The target is an immunity protein 40 domain-containing protein from Selenomonas, or possibly one domain of it. The site is a mostly helical surface that mixes charged and hydrophobic side chains, and the binder is a 119-residue nanobody.

Target sequence: MKKIEIPSDMMKIAISLKSFGIDGCAWRARDALAVISYLSEQNAVILGGDVYKIMGNQIGTAYAGWHYDPITTKSARENIRVGEEKAVAYIRHFLQRNGDDFIYAIVFQVFINDFCLETGY

Starting nanobody: QWQLVESGGGLVQAGGSLRLSCTASGFTADIIREGWYRQTAGNEREWVAFIDLNGIPLYADSVKGRFTISRDNAKNTVYLQMNSLKPEDTAVYYCATRVYYNDRLYTYWGQGTPVTVSS

Predicted structure:
Amino acid sequence: MKKIEIPSDMMKIAISLKSFGIDGCAWRARDALAVISYLSEQNAVILGGDVYKIMGNQIGTAYAGWHYDPITTKSARENIRVGEEKAVAYIRHFLQRNGDDFIYAIVFQVFINDFCLETGY
Amino acid sequence: QWQLVESGGGLVQAGGSLRLSCTASGFTADIIREGWYRQTAGNEREWVAFIDLNGIPLYADSVKGRFTISRDNAKNTVYLQMNSLKPEDTAVYYCATRVYYNDRLYTYWGQGTPVTVSS
Repeated sequence: MKKIEIPSDMMKIAISLKSFGIDGCAWRARDALAVISYLSEQNAVILGGDVYKIMGNQIGTAYAGWHYDPITTKSARENIRVGEEKAVAYIRHFLQRNGDDFIYAIVFQVFINDFCLETGY
Repeated sequence: QWQLVESGGGLVQAGGSLRLSCTASGFTADIIREGWYRQTAGNEREWVAFIDLNGIPLYADSVKGRFTISRDNAKNTVYLQMNSLKPEDTAVYYCATRVYYNDRLYTYWGQGTPVTVSS
């Protein structure tokens, strides 16, 4: 089973969610778009994400997010494409409407080529 | 009419350097990221480097530390500085731009510029 790791250069610009009580990280919009593109090229489907607001030294929830449920009758390539497009559209619209004080945590799942979807674990 | 034009390829000895350029013209869509891929005969293209709109670079492990991607916004040009070249870097290098247009994502490709690294 292949495990995708986000490159260290992108992790260096991530913002920890630990101060909000979540073991994870998130990115500002334009950095998140690059991470999403990278993950999609590594054959991951973007399943959704959660939006958090930067409030000085604190992180709060924006009570916002998106999801994509992969369709089992579609190819892995098609699910990867649709998942990426939904994520990009969401983040671009959120950024345009709300500004750049938000960060996006990304949920994804790994595909292996055009064979069946693999639920990593 | 959207165009990506690569230049700067050629023949170089192992350990040498080359600088590739990719100039974009005619784009009216929202750019998501810009970058470089490479391809050897009989293989799928391989990602090399991206730069996001904040100027943050991302590299494949095989080139990290040797290649540097950068952008000159005034010239609408993306560069790939390739140092410490190895024979396994021999490939056709393509620049690519990922754009968002009409609620869809598209990738536009240059024509490719060959790089040969001799031992």

Every structure and change in binding described here comes from a computational model of the interface, not from measurement. Each round makes one mutation in the working design, meaning the best variant so far, and is judged against it. Residues are numbered sequentially along each chain, not by an antibody scheme.

## Round 1: I32P

Does I32P weaken or strengthen binding to the target? It weakens predicted binding sharply. In the nanobody's first binding loop, CDR1, I32 rests against the target's L33. With proline there, the model finds no reliable bound arrangement. Proline restricts the backbone and lacks an amide hydrogen, so it may distort the loop.

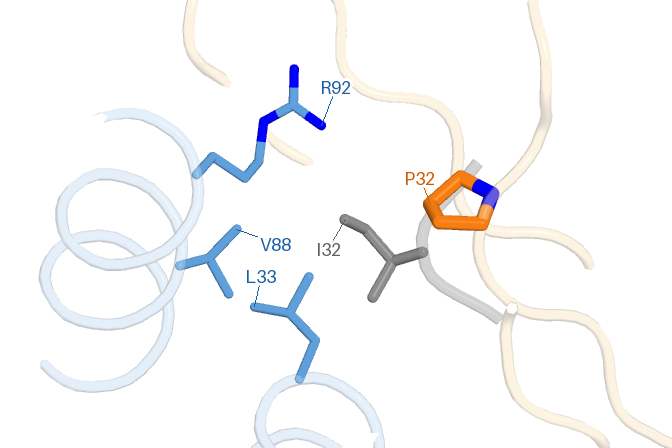
I32P laid onto the earlier pose, with the old side chain gray, the new one orange, and target residues L33, V88 and R92 blue. In every panel, a dashed line is a polar contact in that particular model; a bond that most other predictions lack is treated as absent in the text.

## Round 2: F50N

Does F50N compromise binding? Yes, severely, according to the prediction. F50 in CDR2 only grazes the target's E41, yet the asparagine variant cannot be placed with confidence. So light a contact does not explain the loss, though the ring might help support the nanobody's own binding face.

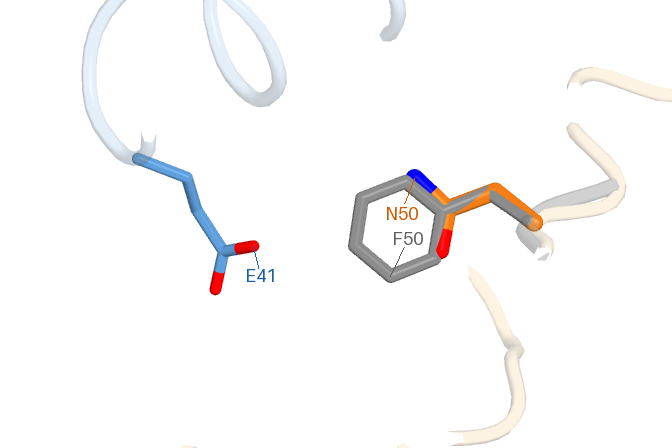
F50N laid onto the earlier pose, beside target residue E41.

## Round 3: Y100K

How would you describe the impact of Y100K on binding? Strongly negative, the model predicts. Y100 in CDR3 lies across the target's V88, A89 and R92, and the lysine variant has no dependable pose. Giving up a broad ring while bringing a positive charge toward that arginine probably hurts on both counts.

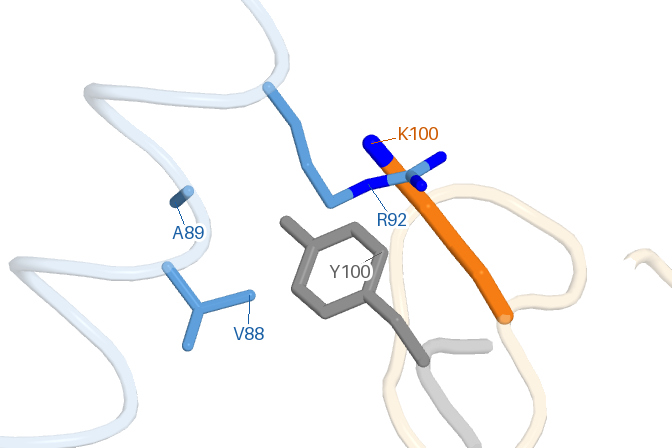
Y100K laid onto the earlier pose, with target residues V88, A89 and R92.

## Round 4: I32L

Imagine the working design with only I32L changed. How would its affinity compare? Its predicted affinity is higher. Where isoleucine touched the target's L33, leucine meets V88. In CDR2, the binder's L53 gains packing against target L33 and A34, and its N54 gains a hydrogen bond to the backbone of target R30.

An unfavorable pairing of binder D52 with target D31 disappears, as does the contact between binder W47 and target Y38. Leucine's different branching seems to let both loops sit more comfortably. I32L is carried forward.

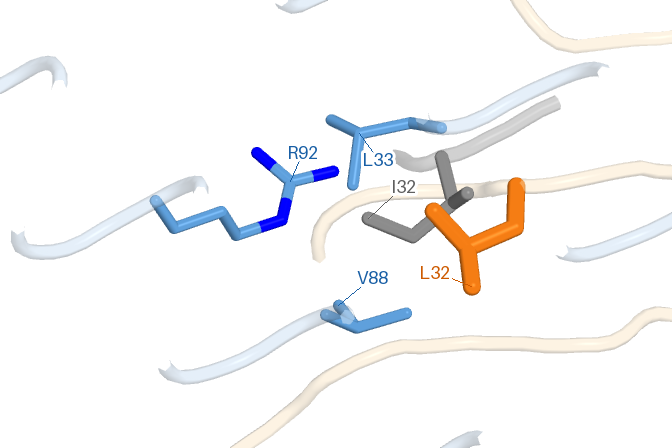
I32L with target residues L33, V88 and R92.

## Round 5: R33Y

Does R33Y strengthen binding or weaken it? It greatly weakens modelled binding. R33 in CDR1 hydrogen-bonds to the target's S37, leans on E41, and forms salt bridges with E41 and E84. Tyrosine has no positive charge to offer those glutamates, which likely explains why no convincing complex emerges.

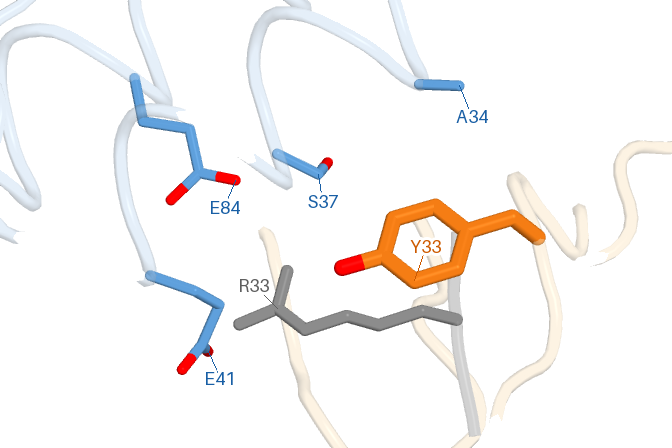
R33Y with target residues A34, S37, E41 and E84.

## Round 6: D30Q

Is binding compromised by D30Q? Yes, the predicted loss is large. The binder's D30, in CDR1, lies against the target's R92 and forms a salt bridge with it. Glutamine is polar but neutral, and the variant's placement becomes uncertain, suggesting that the charge matters here.

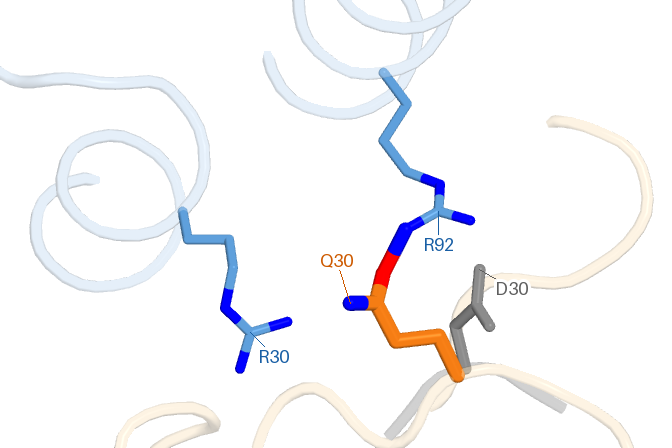
D30Q with target residues R30 and R92.

## Round 7: D103Y

What impact does D103Y have on binding? A very negative one, by the model's estimate. D103 in CDR3 makes a hydrogen bond to the target's H93. With tyrosine there is no trustworthy pose to inspect, but its much larger side chain probably cannot put an oxygen in the same place.

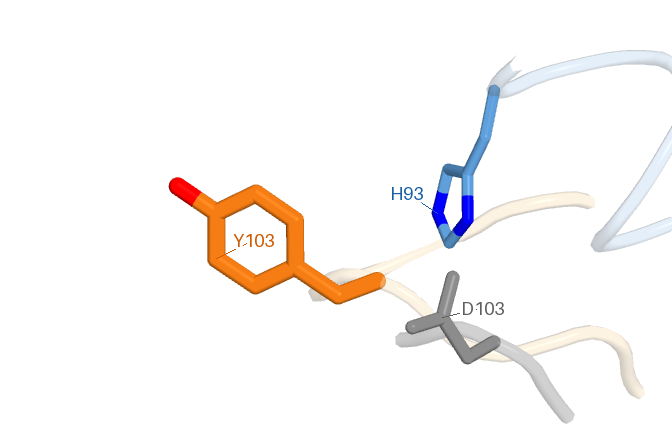
D103Y laid onto the earlier pose, beside target residue H93.

## Round 8: D103G

Suppose the only change is D103G. How would affinity compare? It is expected to be far lower, again without a reliable pose. Glycine removes the side chain that bonds to the target's H93 and may loosen the loop. Since a bulky and a tiny replacement both fare badly, the aspartate's own chemistry appears to matter.

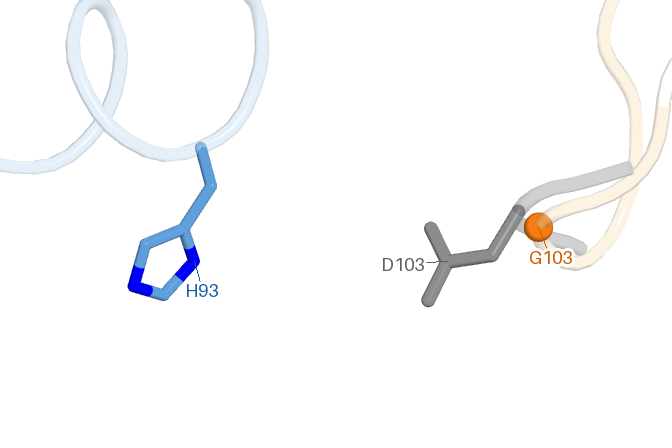
D103G with target residue H93.

## Round 9: Y100D

Does Y100D make binding weaker or stronger? Weaker, in the prediction. Aspartate stays against the target's R92 and adds a salt bridge to it, but gives up tyrosine's contacts with V88 and A89. The binder's L53 also loses target L33 and A34. The new charge pair apparently cannot repay the lost hydrophobic packing.

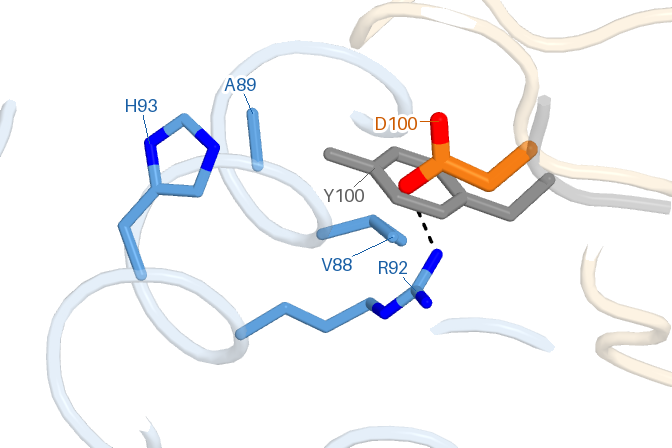
Y100D with target residues V88, A89, R92 and H93.

## Round 10: N54Q

Would N54Q compromise binding? Yes, predicted binding falls. N54 in CDR2 sits against the target's R30, hydrogen-bonding to its backbone and side chain as well as to D31. Glutamine merely brushes that arginine, and the nanobody shifts.

The binder's L32 trades target V88 for R92, while its D52 and L53 lose target A34 and L33, respectively. New contacts form between binder R33 and target A34, and between binder W47 and target P7. One extra methylene seems enough to upset closely spaced hydrogen bonds.

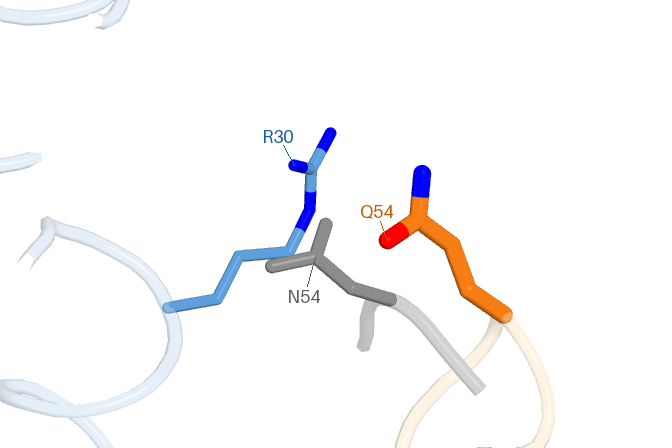
N54Q beside target residue R30, with the old binder laid onto the new pose.

## Round 11: Y100R

How would you rate the effect of Y100R on binding? Heavily negative, as computed. The ring covering the target's V88, A89 and R92 is gone, and the model cannot settle on a complex. Arginine echoes lysine here, consistent with repulsion between a positive side chain and target R92.

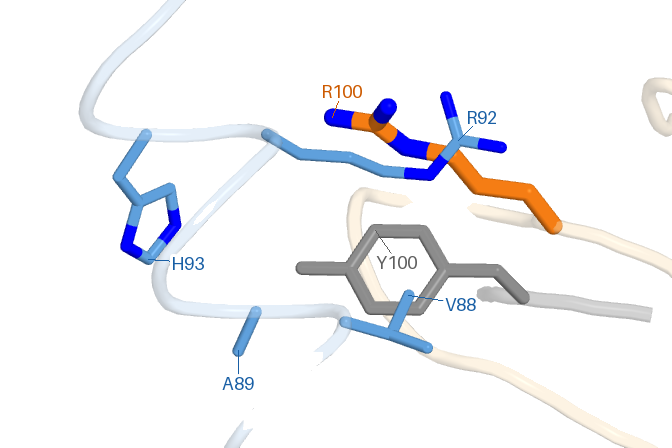
Y100R laid onto the earlier pose, with target residues V88, A89, R92 and H93.

## Round 12: D52T

Picture a variant that differs only by D52T. Where would its affinity stand? Below the working design's, the model predicts. Aspartate and threonine both touch the target's A34 from this CDR2 position, but the neighbors suffer. Binder L53 loses target L33 and A34, and binder N54 loses its bond to the backbone of target R30. The aspartate may help hold the loop in shape.

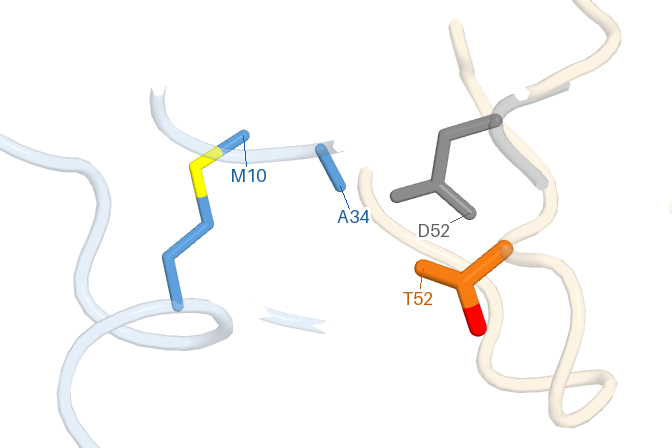
D52T with target residues M10 and A34.

## Round 13: D30Y

Does D30Y weaken or strengthen the interaction? It is predicted to weaken it greatly. Tyrosine cannot reproduce aspartate's salt bridge to the target's R92, and the variant has no well-defined bound position. As with glutamine, the missing negative charge is a likely cause.

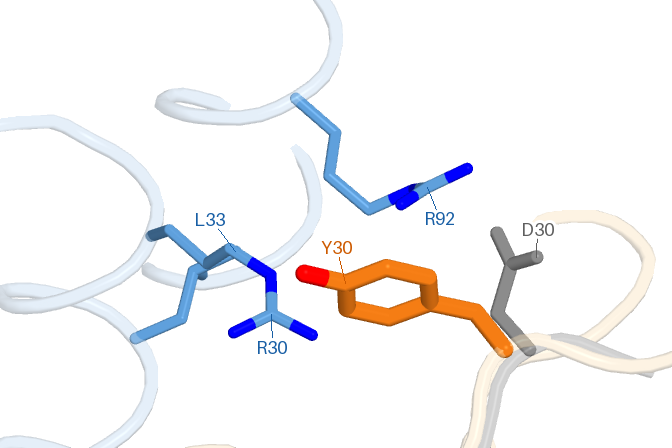
D30Y with target residues R30, L33 and R92.

## Round 14: R33I

Does binding suffer with R33I? Yes, badly, in the model. Isoleucine can replace neither arginine's hydrogen bond to the target's S37 nor its salt bridges to E41 and E84, and no credible pose results. A short, oily side chain probably leaves those acids without a partner.

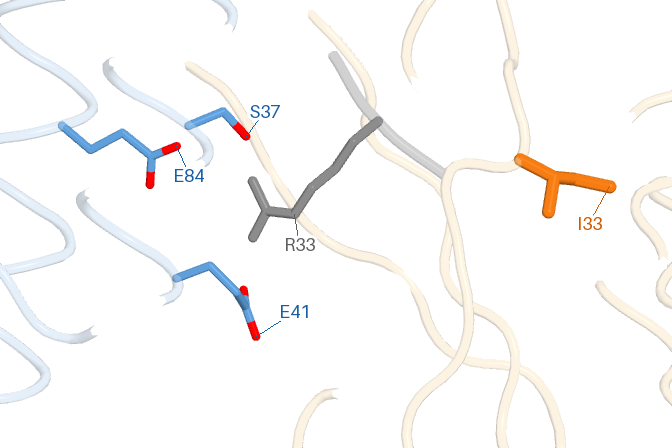
R33I laid onto the earlier pose, with target residues S37, E41 and E84.

## Round 15: Y100F

How would you describe the effect of Y100F on binding? Strongly positive, the model predicts. Phenylalanine covers the same target residues as tyrosine, V88, A89 and R92, so the contacts alone do not explain the gain. One possibility is that tyrosine's hydroxyl is costly to pull out of water, and phenylalanine keeps the packing without that cost. Y100F joins I32L in the working design.

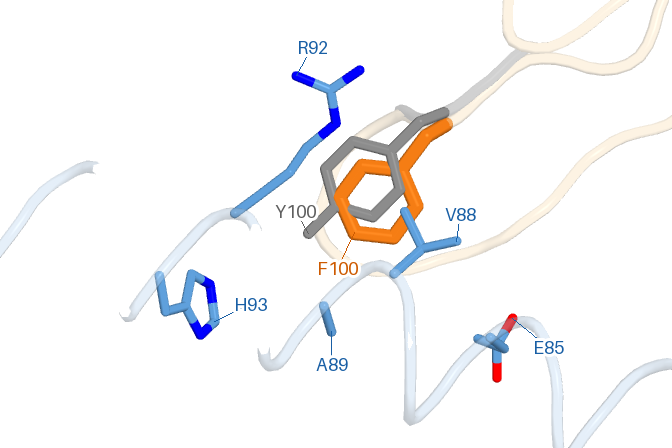
Y100F with target residues E85, V88, A89, R92 and H93.

## Round 16: F100I

Imagine changing only F100I. How would affinity compare? Predicted affinity is lower. Isoleucine keeps the target's V88 and R92 but misses A89, which the binder's D103 now touches. Binder D30 also stops packing against target R92. A flat ring seems to span this patch better than a branched side chain, even though both are hydrophobic.

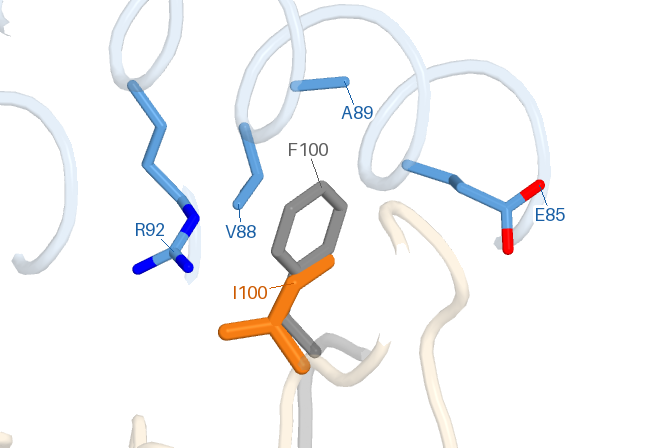
F100I with target residues E85, V88, A89 and R92.

## Round 17: T107D

Does T107D weaken or strengthen binding? It strengthens predicted binding. T107 in CDR3 has no consistent contact with the target, whereas aspartate forms a salt bridge with target R81. The binder's R98 also lies near that arginine, so the new negative charge may ease repulsion between them. T107D is kept alongside I32L and Y100F.

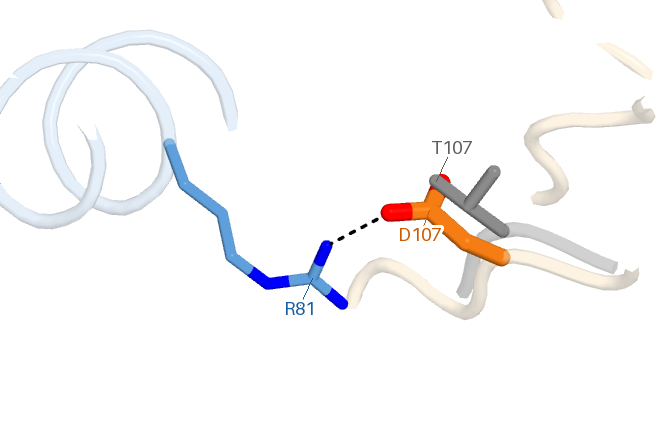
T107D with target residue R81.

## Round 18: D30Y

With Y100F and T107D now in place, does D30Y compromise binding? Yes, modelled binding declines. This time there is a pose to examine: tyrosine hydrogen-bonds to the target's R30 and rests against its L33 and R92. However, the salt bridge to that last residue is gone, and binder R33 no longer packs against target S37. The loss is milder than in round 13, perhaps because the updated CDR3 helps hold the complex together.

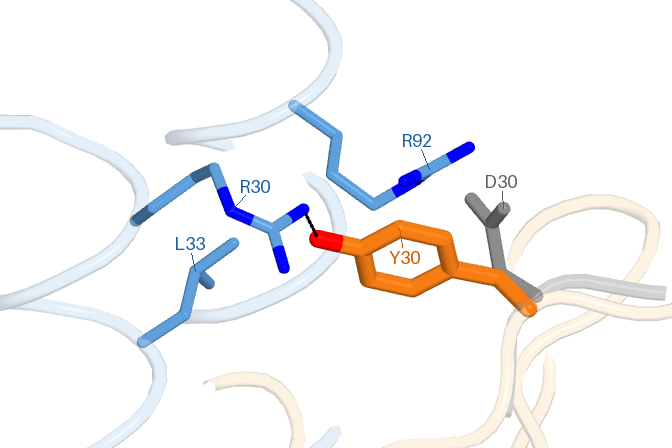
D30Y with target residues R30, L33 and R92.

## Round 19: R33L

What is the impact of R33L on binding? Sharply negative, according to the model. Arginine's hydrogen bond to the target's S37 and its salt bridges to E41 and E84 are beyond leucine's chemistry, and the variant cannot be placed reliably. Tyrosine, isoleucine and leucine differ in shape but share the outcome, which points to the lost polar interactions.

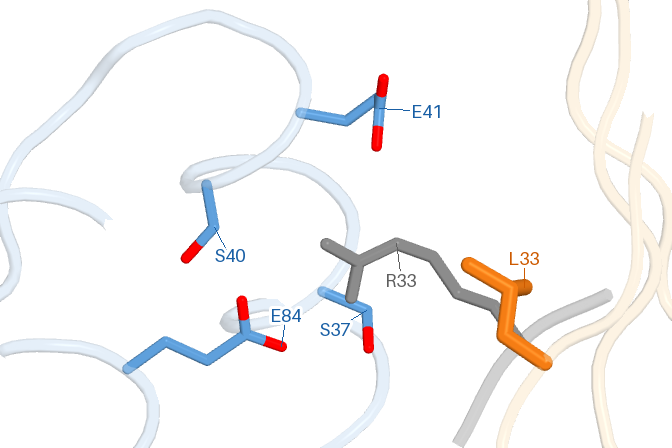
R33L laid onto the earlier pose, with target residues S37, S40, E41 and E84.

## The resulting design

The best variant in the series carries I32L, Y100F and T107D. It ranks far above the starting nanobody in predicted binding, and its interface is modelled with confidence.

Final sequence: QWQLVESGGGLVQAGGSLRLSCTASGFTADILREGWYRQTAGNEREWVAFIDLNGIPLYADSVKGRFTISRDNAKNTVYLQMNSLKPEDTAVYYCATRVFYNDRLYDYWGQGTPVTVSS

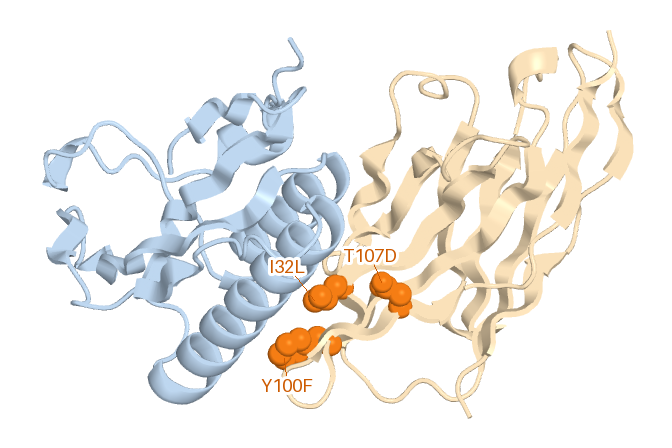
The whole final complex, with the target pale blue, the binder pale orange, and the side chains that differ from the start as orange spheres.

## What this target wants

The predictions favor hydrophobic packing combined with well-matched charges. At binder position 100, they prefer phenylalanine, a plain aromatic ring spanning the target's V88, A89 and R92. At position 32 they prefer leucine, which meets the same valine.

Among the binder's charged residues, they favor arginine at 33 facing target E41 and E84, aspartate at 30 facing target R92, and aspartate at 107 facing target R81. Short polar side chains suit position 103, where aspartate bonds to target H93, and position 54, where asparagine bonds to target R30. The binder's F50 and D52 are also worth keeping, possibly for the support they give their neighbors.

Other binder residues contribute to the modelled interface but are not varied here. They include L53 against target L33 and A34, L58 against target M10 and Y38, Y37 and W47 against target E41, and L105 along target R81, E84 and E85. Binder E44, R98 and R104 pair with target R77, E84 and E85, respectively.

The predictions argue against proline at binder position 32, uncharged replacements at 30 or 33, a longer amide at 54, and any charge at 100, especially a positive one. They also suggest weighing a new contact against what it displaces: a salt bridge helps at 107, where no steady contact is sacrificed, but does not make up for losing the ring at 100.